User: The target is an autophagy-related protein 13-like protein from Spirurina, possibly a single domain of it, and the binder is a nanobody.

Target sequence: MCEASSSAQAYKQFAKFAKFFTTRLVQAVVQSRLGQALVQPCCTQPDASDWFNMRIDELGEIAAYMRANVPRYPPMSSCLTLDFLLNTADGDVLPLESWCVRFDCADVDASVNIRTQMYHQLGTMLKSAISASRVTPTYRYYARKQSPDTFIILYRVCEGEPKLDLGEGQRKFRIGVVPSPFGSLRVDLSYRTRMEILQ

Starting nanobody: QVQLVESGGGLVQPRGSLRLSCAASGFTLEYRRVSWYRQAPGKEREMVSTIQLLLDITNYSDSVKGRFTISRDNAKNTVYLHMNSLKPEDTAVYYCNARNPLENPWGQGTQVTVSS

Folding the sequences together gives this model.
């Protein structure tokens, strides 16, 4: 019931920007958790594909994962969730954080220009997400200290609301909300605050 | 309230079968490493089988390989131990735990007796 019928071309552009935003978000946040070698910024040379006025290298392994596991993106689905989990060398797993991109088709703002205002606001929200990704306990405690002998960070992307059990003291944080004529896009972050493991 | 409850134990004849259940309430098993242990009178508790529910990685002790199978039903928040070809030496109290890096809750156990 969230489908707009008044402009198919405007909706297609909205959906394209939402999908590009979502894929860039996943690339940036996943790369921030992959350890030392992949925390570096993009190549210093500018490229014609700098969506949202930012250079984010696309790692093929992440792109292939997304193609295989994520058939629909907002606005085609109402929510996409990116989870991170700690996997210790002895085989235990600890949920660390959930990022979610939500589409609310009821939250319409017909005054928003998609090509200018929405595009710019998506860029701002992506920058906010990148900054937030570097200050969570996941980043500070684990991202730079991974090894096969201690622990690694795993990720997964699923359609739907976040379902990780982040324990008592979890924090929830709204990265931002971007309005559009077809509904709003919102990025939310939930993360575990109790990070000290046994041993 | 966080709780693990084992069930499905009982008296069974040799070469018989049983299915044990480990059901969790107050927390979700999906991310945890769920293990079955057993303890016969006068013996130390020993690992029987384990499953890491997110990674779908299973292990079995040598004494039960080929006879026991661990499985799960995420919708019921439950892990099962399917025990086949039971022997008198399988007689024990069976316990489950649901480990993660922060905690390791245990159930209170269920008795399995294989008549000799």

Where is the site?

Model: It centers on the target's strands and connecting loop from Leu85 to Pro95, where acidic Asp90 and Asp92 adjoin hydrophobic Val93 and Leu94. Loops around Asp165 and Ile197 also contribute. Numbering is sequential along each chain, not by an antibody scheme. All structures and outcomes here are computed, not measured.

User: Nanobody Leu55, in CDR2, rests against target Val93. What does L55I do?

Model: The calculation disfavors it. No reliable pose emerges, so contacts cannot explain why.

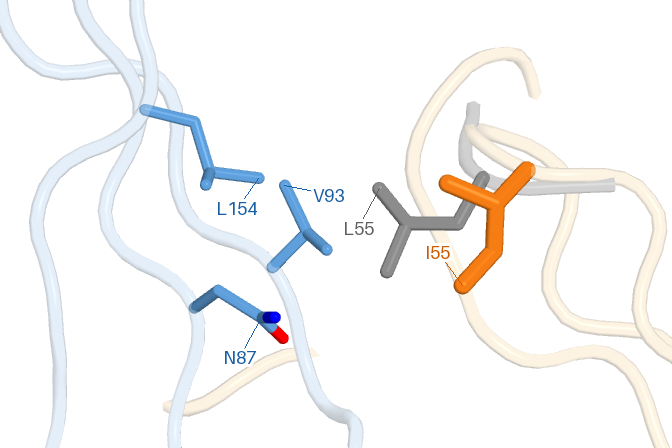
L55I near target Asn87, Val93 and Leu154, with the old side chain gray, the new one orange and target residues blue. The close-ups each come from a single predicted structure, whose polar contacts are dashed; the description keeps to bonds found in a majority of the models.

User: What about Q52Y with L102Y? Gln52 in CDR2 touches target Val93, and Leu102 in CDR3 meets target Leu94 and Ile197.

Model: This mutant is disfavored. Its placement is uncertain, and neither mutation can be blamed separately.

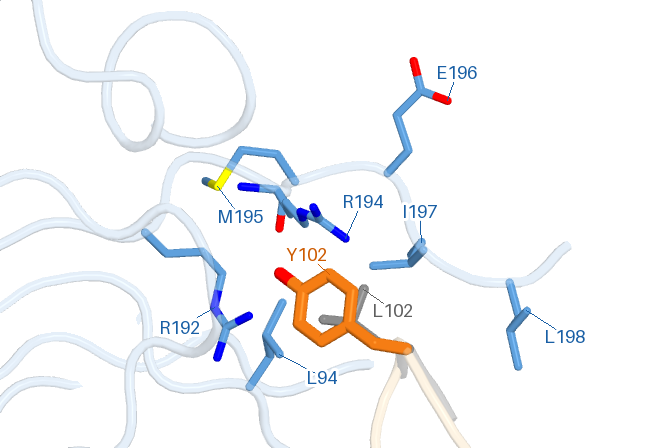
L102Y overlaid on the parent's pose, near target Leu94 and Ile197.

User: Pro101 in CDR3 contacts target Thr88, Asp92, Val93, Leu94 and Ile197, and shares a backbone hydrogen bond with Leu198. How does P101F fare?

Model: It is strongly disfavored, with no dependable pose. Compact, rigid proline may fit a space that a phenyl ring cannot.

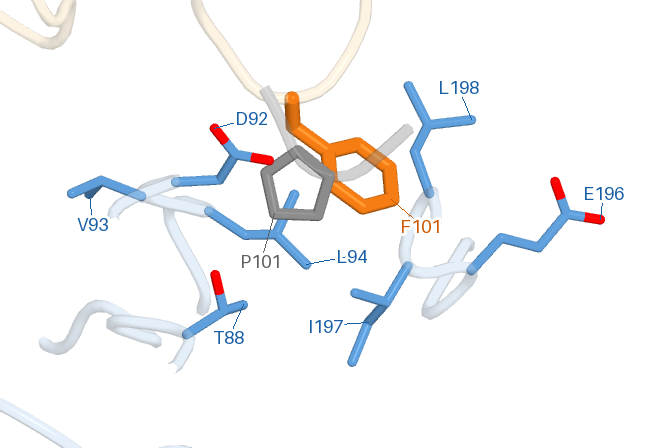
P101F among target Thr88, Asp92, Val93, Leu94 and Ile197.

User: Thr28 in CDR1 only grazes target Asp165. And T28I?

Model: The calculation strongly favors it, and it becomes the parent sequence. Ile28 lies against Asp165 and hydrogen-bonds to it through the nanobody backbone. The larger nonpolar side chain probably helps seat CDR1 on this target loop.

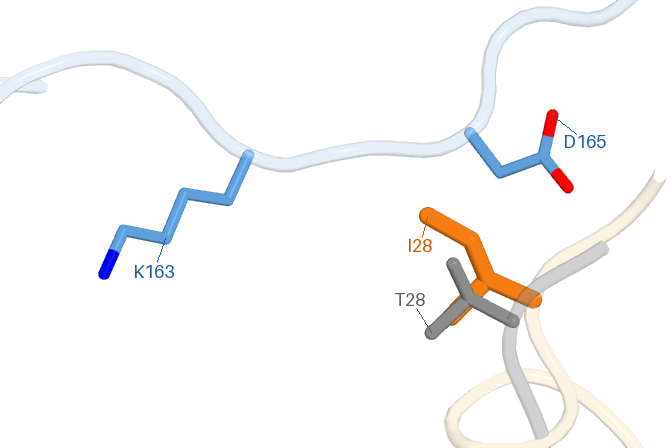
T28I beside target Lys163 and Asp165.

User: What if L54V is paired with P101F? Leu54 in CDR2 touches target Val93, and Pro101 retains its contacts around target Leu94.

Model: The pair is heavily disfavored and cannot be placed reliably. P101F alone did similar damage, so this says little about Val54.

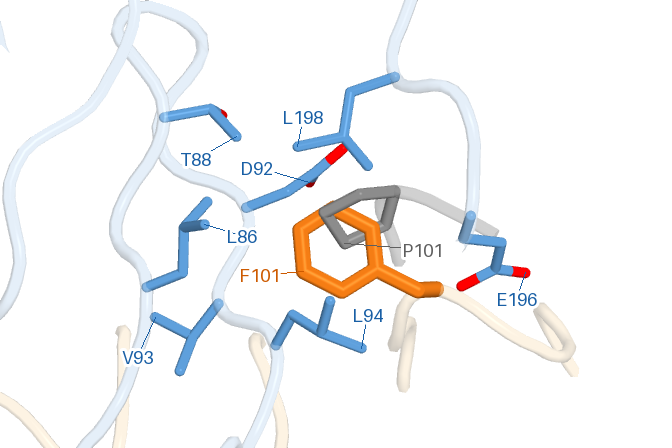
P101F in the double mutant, near target Thr88, Val93 and Leu94.

User: Leu29 in CDR1 has no lasting target contact, while Gln52 touches target Val93. What comes of L29V with Q52R?

Model: This mutant is favored, and both mutations enter the parent sequence. Val29 also lacks a lasting contact, Arg52 lies against target Gly91, and nanobody Leu55 leaves Val93. A positive charge may suit the acidic loop, though Arg52 shows no salt bridge and neither mutation is isolated.

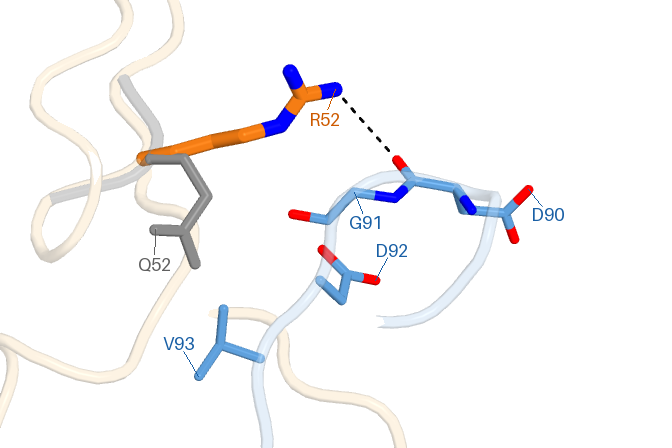
Q52R beside target Asp90, Gly91, Asp92 and Val93.

User: With Arg52 against target Gly91, what does R52D do?

Model: The calculation strongly disfavors it and finds no trustworthy pose. Repulsion from target Asp90 and Asp92 is plausible, as is the loss of arginine's reach.

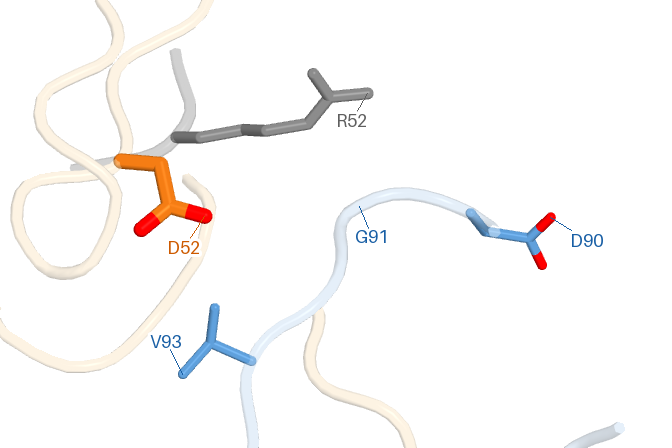
R52D near target Asp90, Gly91 and Val93.

User: Tyr31 in CDR1 contacts target Leu85, Pro95, Lys163, Leu164 and Asp165, and hydrogen-bonds to Arg156 and the Lys163 backbone. How about Y31W?

Model: It is disfavored. Tryptophan keeps most of the packing and the backbone bond, but no longer packs against Lys163, and touches Arg156 without a hydrogen bond. Tyrosine's hydroxyl seems better placed for these polar partners.

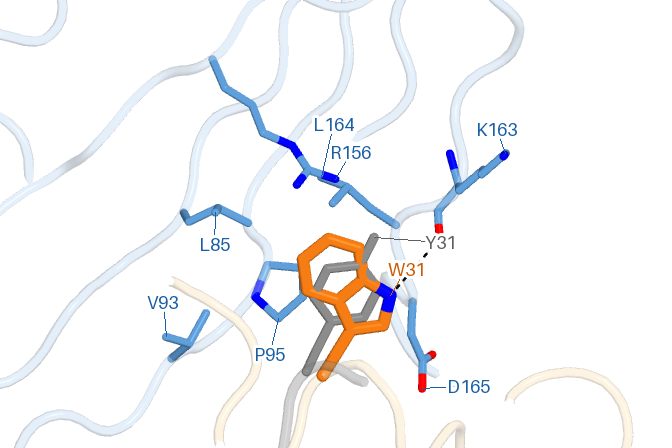
Y31W among target Leu85, Pro95, Arg156 and Lys163.

User: And R52S with P101F, changing the residues against target Gly91 and around target Leu94?

Model: The combination is strongly disfavored, and its pose is unresolved. P101F could account for that, leaving serine's effect unknown.

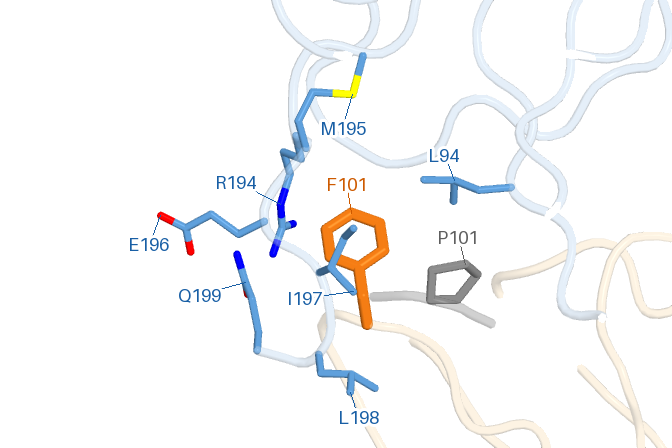
P101F overlaid on the parent's pose, near target Leu94, Ile197 and Leu198.

User: Ile28 has packing and a backbone hydrogen bond with target Asp165. What happens with I28G?

Model: The calculation disfavors it by a wide margin. Gly28 keeps the bond but loses the packing. Nanobody Tyr31 gains packing with target Arg156 while losing its Asp165 contact and its bond to the Lys163 backbone. Isoleucine's bulk therefore appears to help position the surrounding loop.

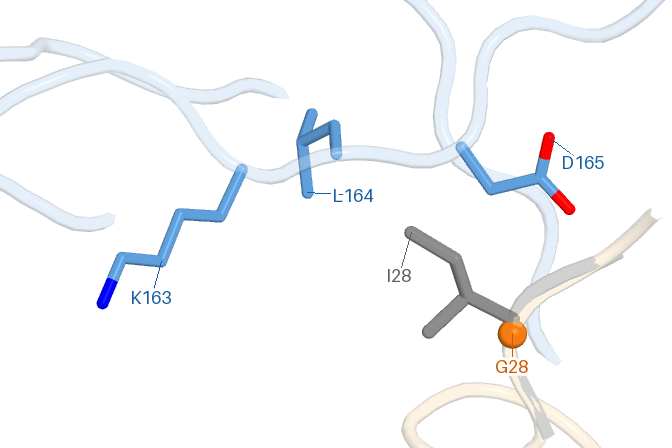
I28G beside target Lys163, Leu164 and Asp165.

User: Phe27 in CDR1 just brushes target Asp165. What does F27W give?

Model: A strongly disfavored mutant with no settled pose. So faint a contact does not explain the size of the effect.

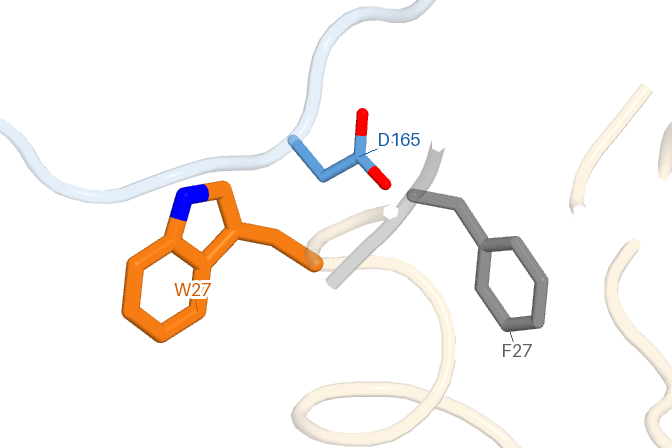
F27W overlaid on the parent's pose, near target Asp165.

User: Leu55 now has no persistent target contact. How does L55F fare?

Model: It is favored and joins the parent sequence. Phe55 reaches target Val93 and Leu154, while nanobody Leu102 loses a contact with target Glu196. The ring probably spans this hydrophobic patch better than the smaller leucine or isoleucine.

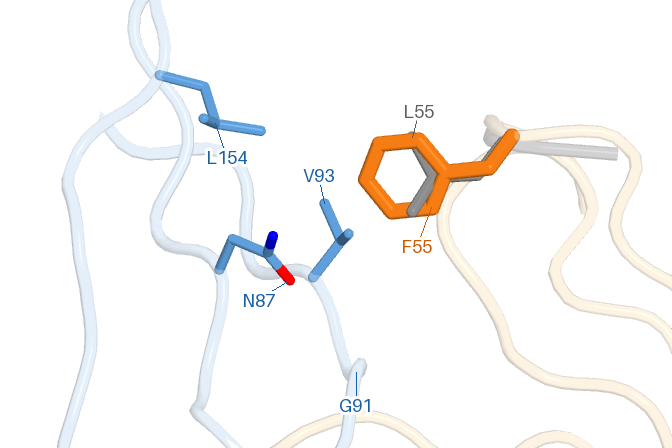
L55F near target Asn87, Val93 and Leu154.

User: Tyr31 still lies between target Leu85, Pro95 and the Asp165 loop, bonded to Arg156 and Lys163. What about Y31T?

Model: The calculation disfavors it. Thr31 touches only Pro95. Elsewhere, nanobody Arg99 loses its salt bridge to target Asp90, and Leu102 regains target Glu196. Threonine is probably too short to cover tyrosine's surface.

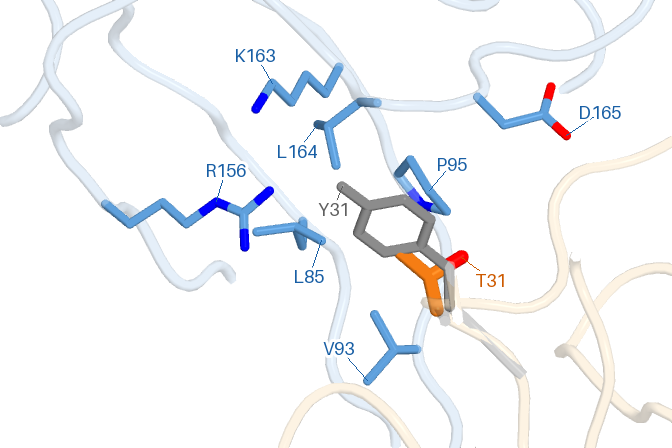
Y31T among target Leu85, Pro95, Arg156 and Leu164.

User: And Y31E, replacing the same ring and hydrogen bonds?

Model: That is strongly disfavored. Glu31 contacts target Pro95, Leu164 and Asp165 and bonds to the Asp165 backbone, but brings its negative charge close to that aspartate. The bond from nanobody Ile28 to Asp165 and the bridge from Arg99 to target Asp90 disappear, though Leu102 regains target Glu196. Repulsion likely compounds the loss of the ring.

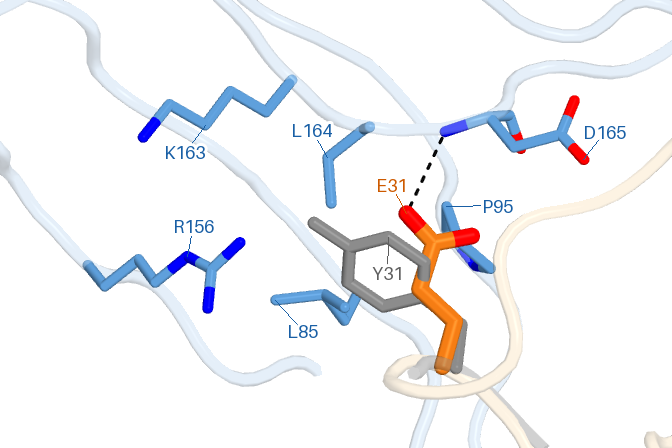
Y31E near target Pro95, Leu164 and Asp165.

User: What does F27P do, where Phe27 skims target Asp165?

Model: It is heavily disfavored, and the nanobody's placement is uncertain. Removing the aromatic ring and constraining the backbone may distort CDR1.

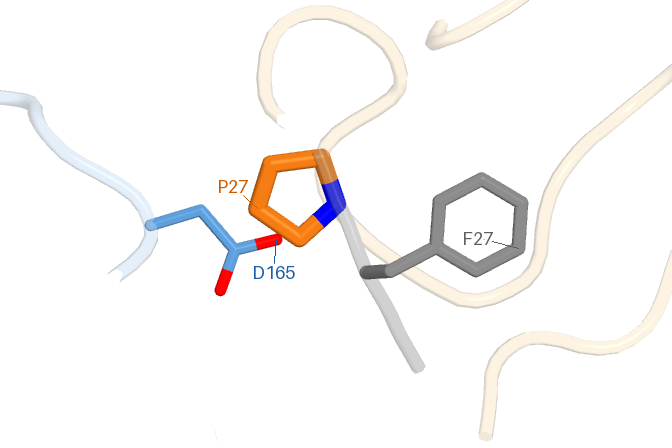
F27P overlaid on the parent's pose, near target Asp165.

User: How about F27L, at that same light contact?

Model: The calculation strongly disfavors leucine as well, again without a reliable pose. Hydrophobic character alone seems insufficient here.

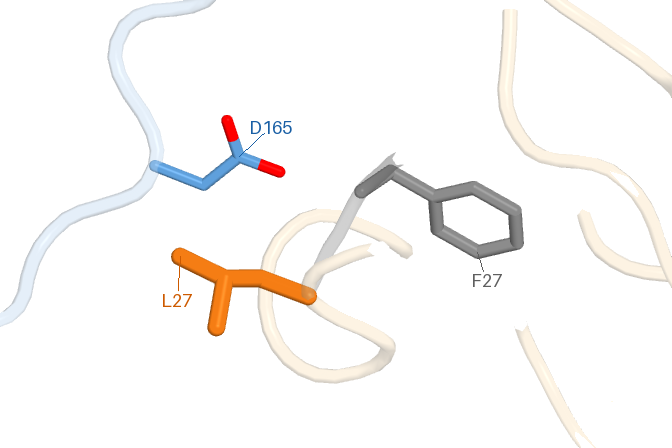
F27L overlaid on the parent's pose, near target Asp165.

User: Arg52 still rests on target Gly91. What comes of R52A?

Model: This mutant is strongly disfavored and has no convincing pose. Alanine adds no negative charge, which suggests that losing arginine's length or positive charge is costly in itself.

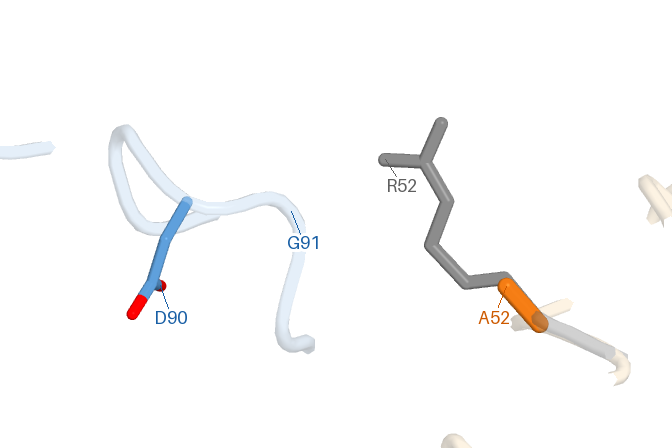
R52A overlaid on the parent's pose, near target Asp90 and Gly91.

User: With Phe55 in the parent sequence and Phe27 still grazing target Asp165, how does F27W fare?

Model: It is disfavored by a wide margin. Trp27 makes no lasting target contact. Nanobody Ile28 loses its bond to target Asp165, Tyr31 its packing with target Lys163, and Phe55 its contact with target Val93. Given the proline and leucine results, phenylalanine's particular shape may support CDR1 from within.

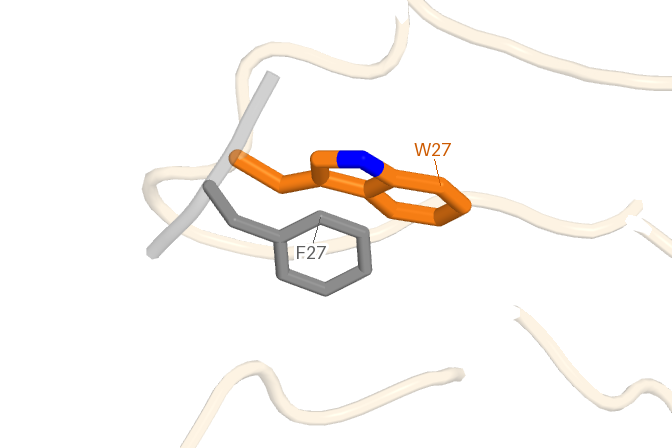
F27W with the parent laid onto the mutant's pose, and no target residue near enough to draw.

User: Which design is best overall?

Model: The one carrying T28I, L29V, Q52R and L55F. The calculation strongly favors it over the start and predicts its interface with confidence.

Its sequence: QVQLVESGGGLVQPRGSLRLSCAASGFIVEYRRVSWYRQAPGKEREMVSTIRLLFDITNYSDSVKGRFTISRDNAKNTVYLHMNSLKPEDTAVYYCNARNPLENPWGQGTQVTVSS

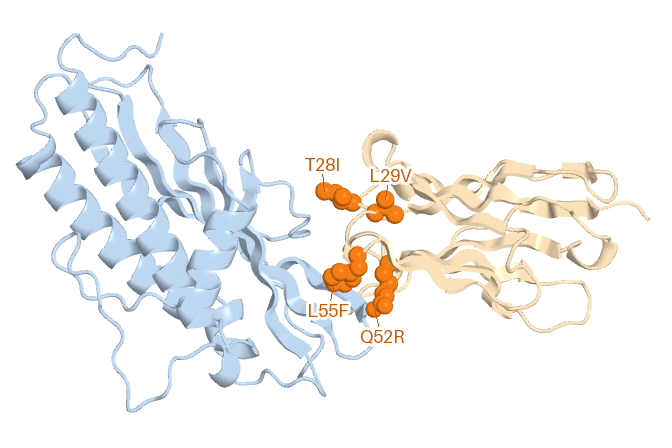
The whole final complex, with the target pale blue, the nanobody pale orange and side chains that differ from the start as orange spheres.

User: What does this target want from a binder?

Model: In CDR1, the predictions favor isoleucine at 28 against target Asp165, and tyrosine at 31, which combines packing on target Leu85 and Pro95 with hydrogen bonds to Arg156 and the Lys163 backbone. They also favor keeping Phe27, despite its minimal contact.

In CDR2, they favor a long, positive arginine at 52 beside the acidic loop, and an aromatic ring at 55 over target Val93 and Leu154. In CDR3, compact Pro101 is preferred to phenylalanine, with Leu102 alongside on target Leu94. Nanobody Arg33 and Arg99 engage target Asp90 and Asp92 in the model, although no mutant tests them.

The predictions argue against acidic residues at 31 or 52, small side chains at 28, 31 or 52, and larger rings at 27, 31 or 101.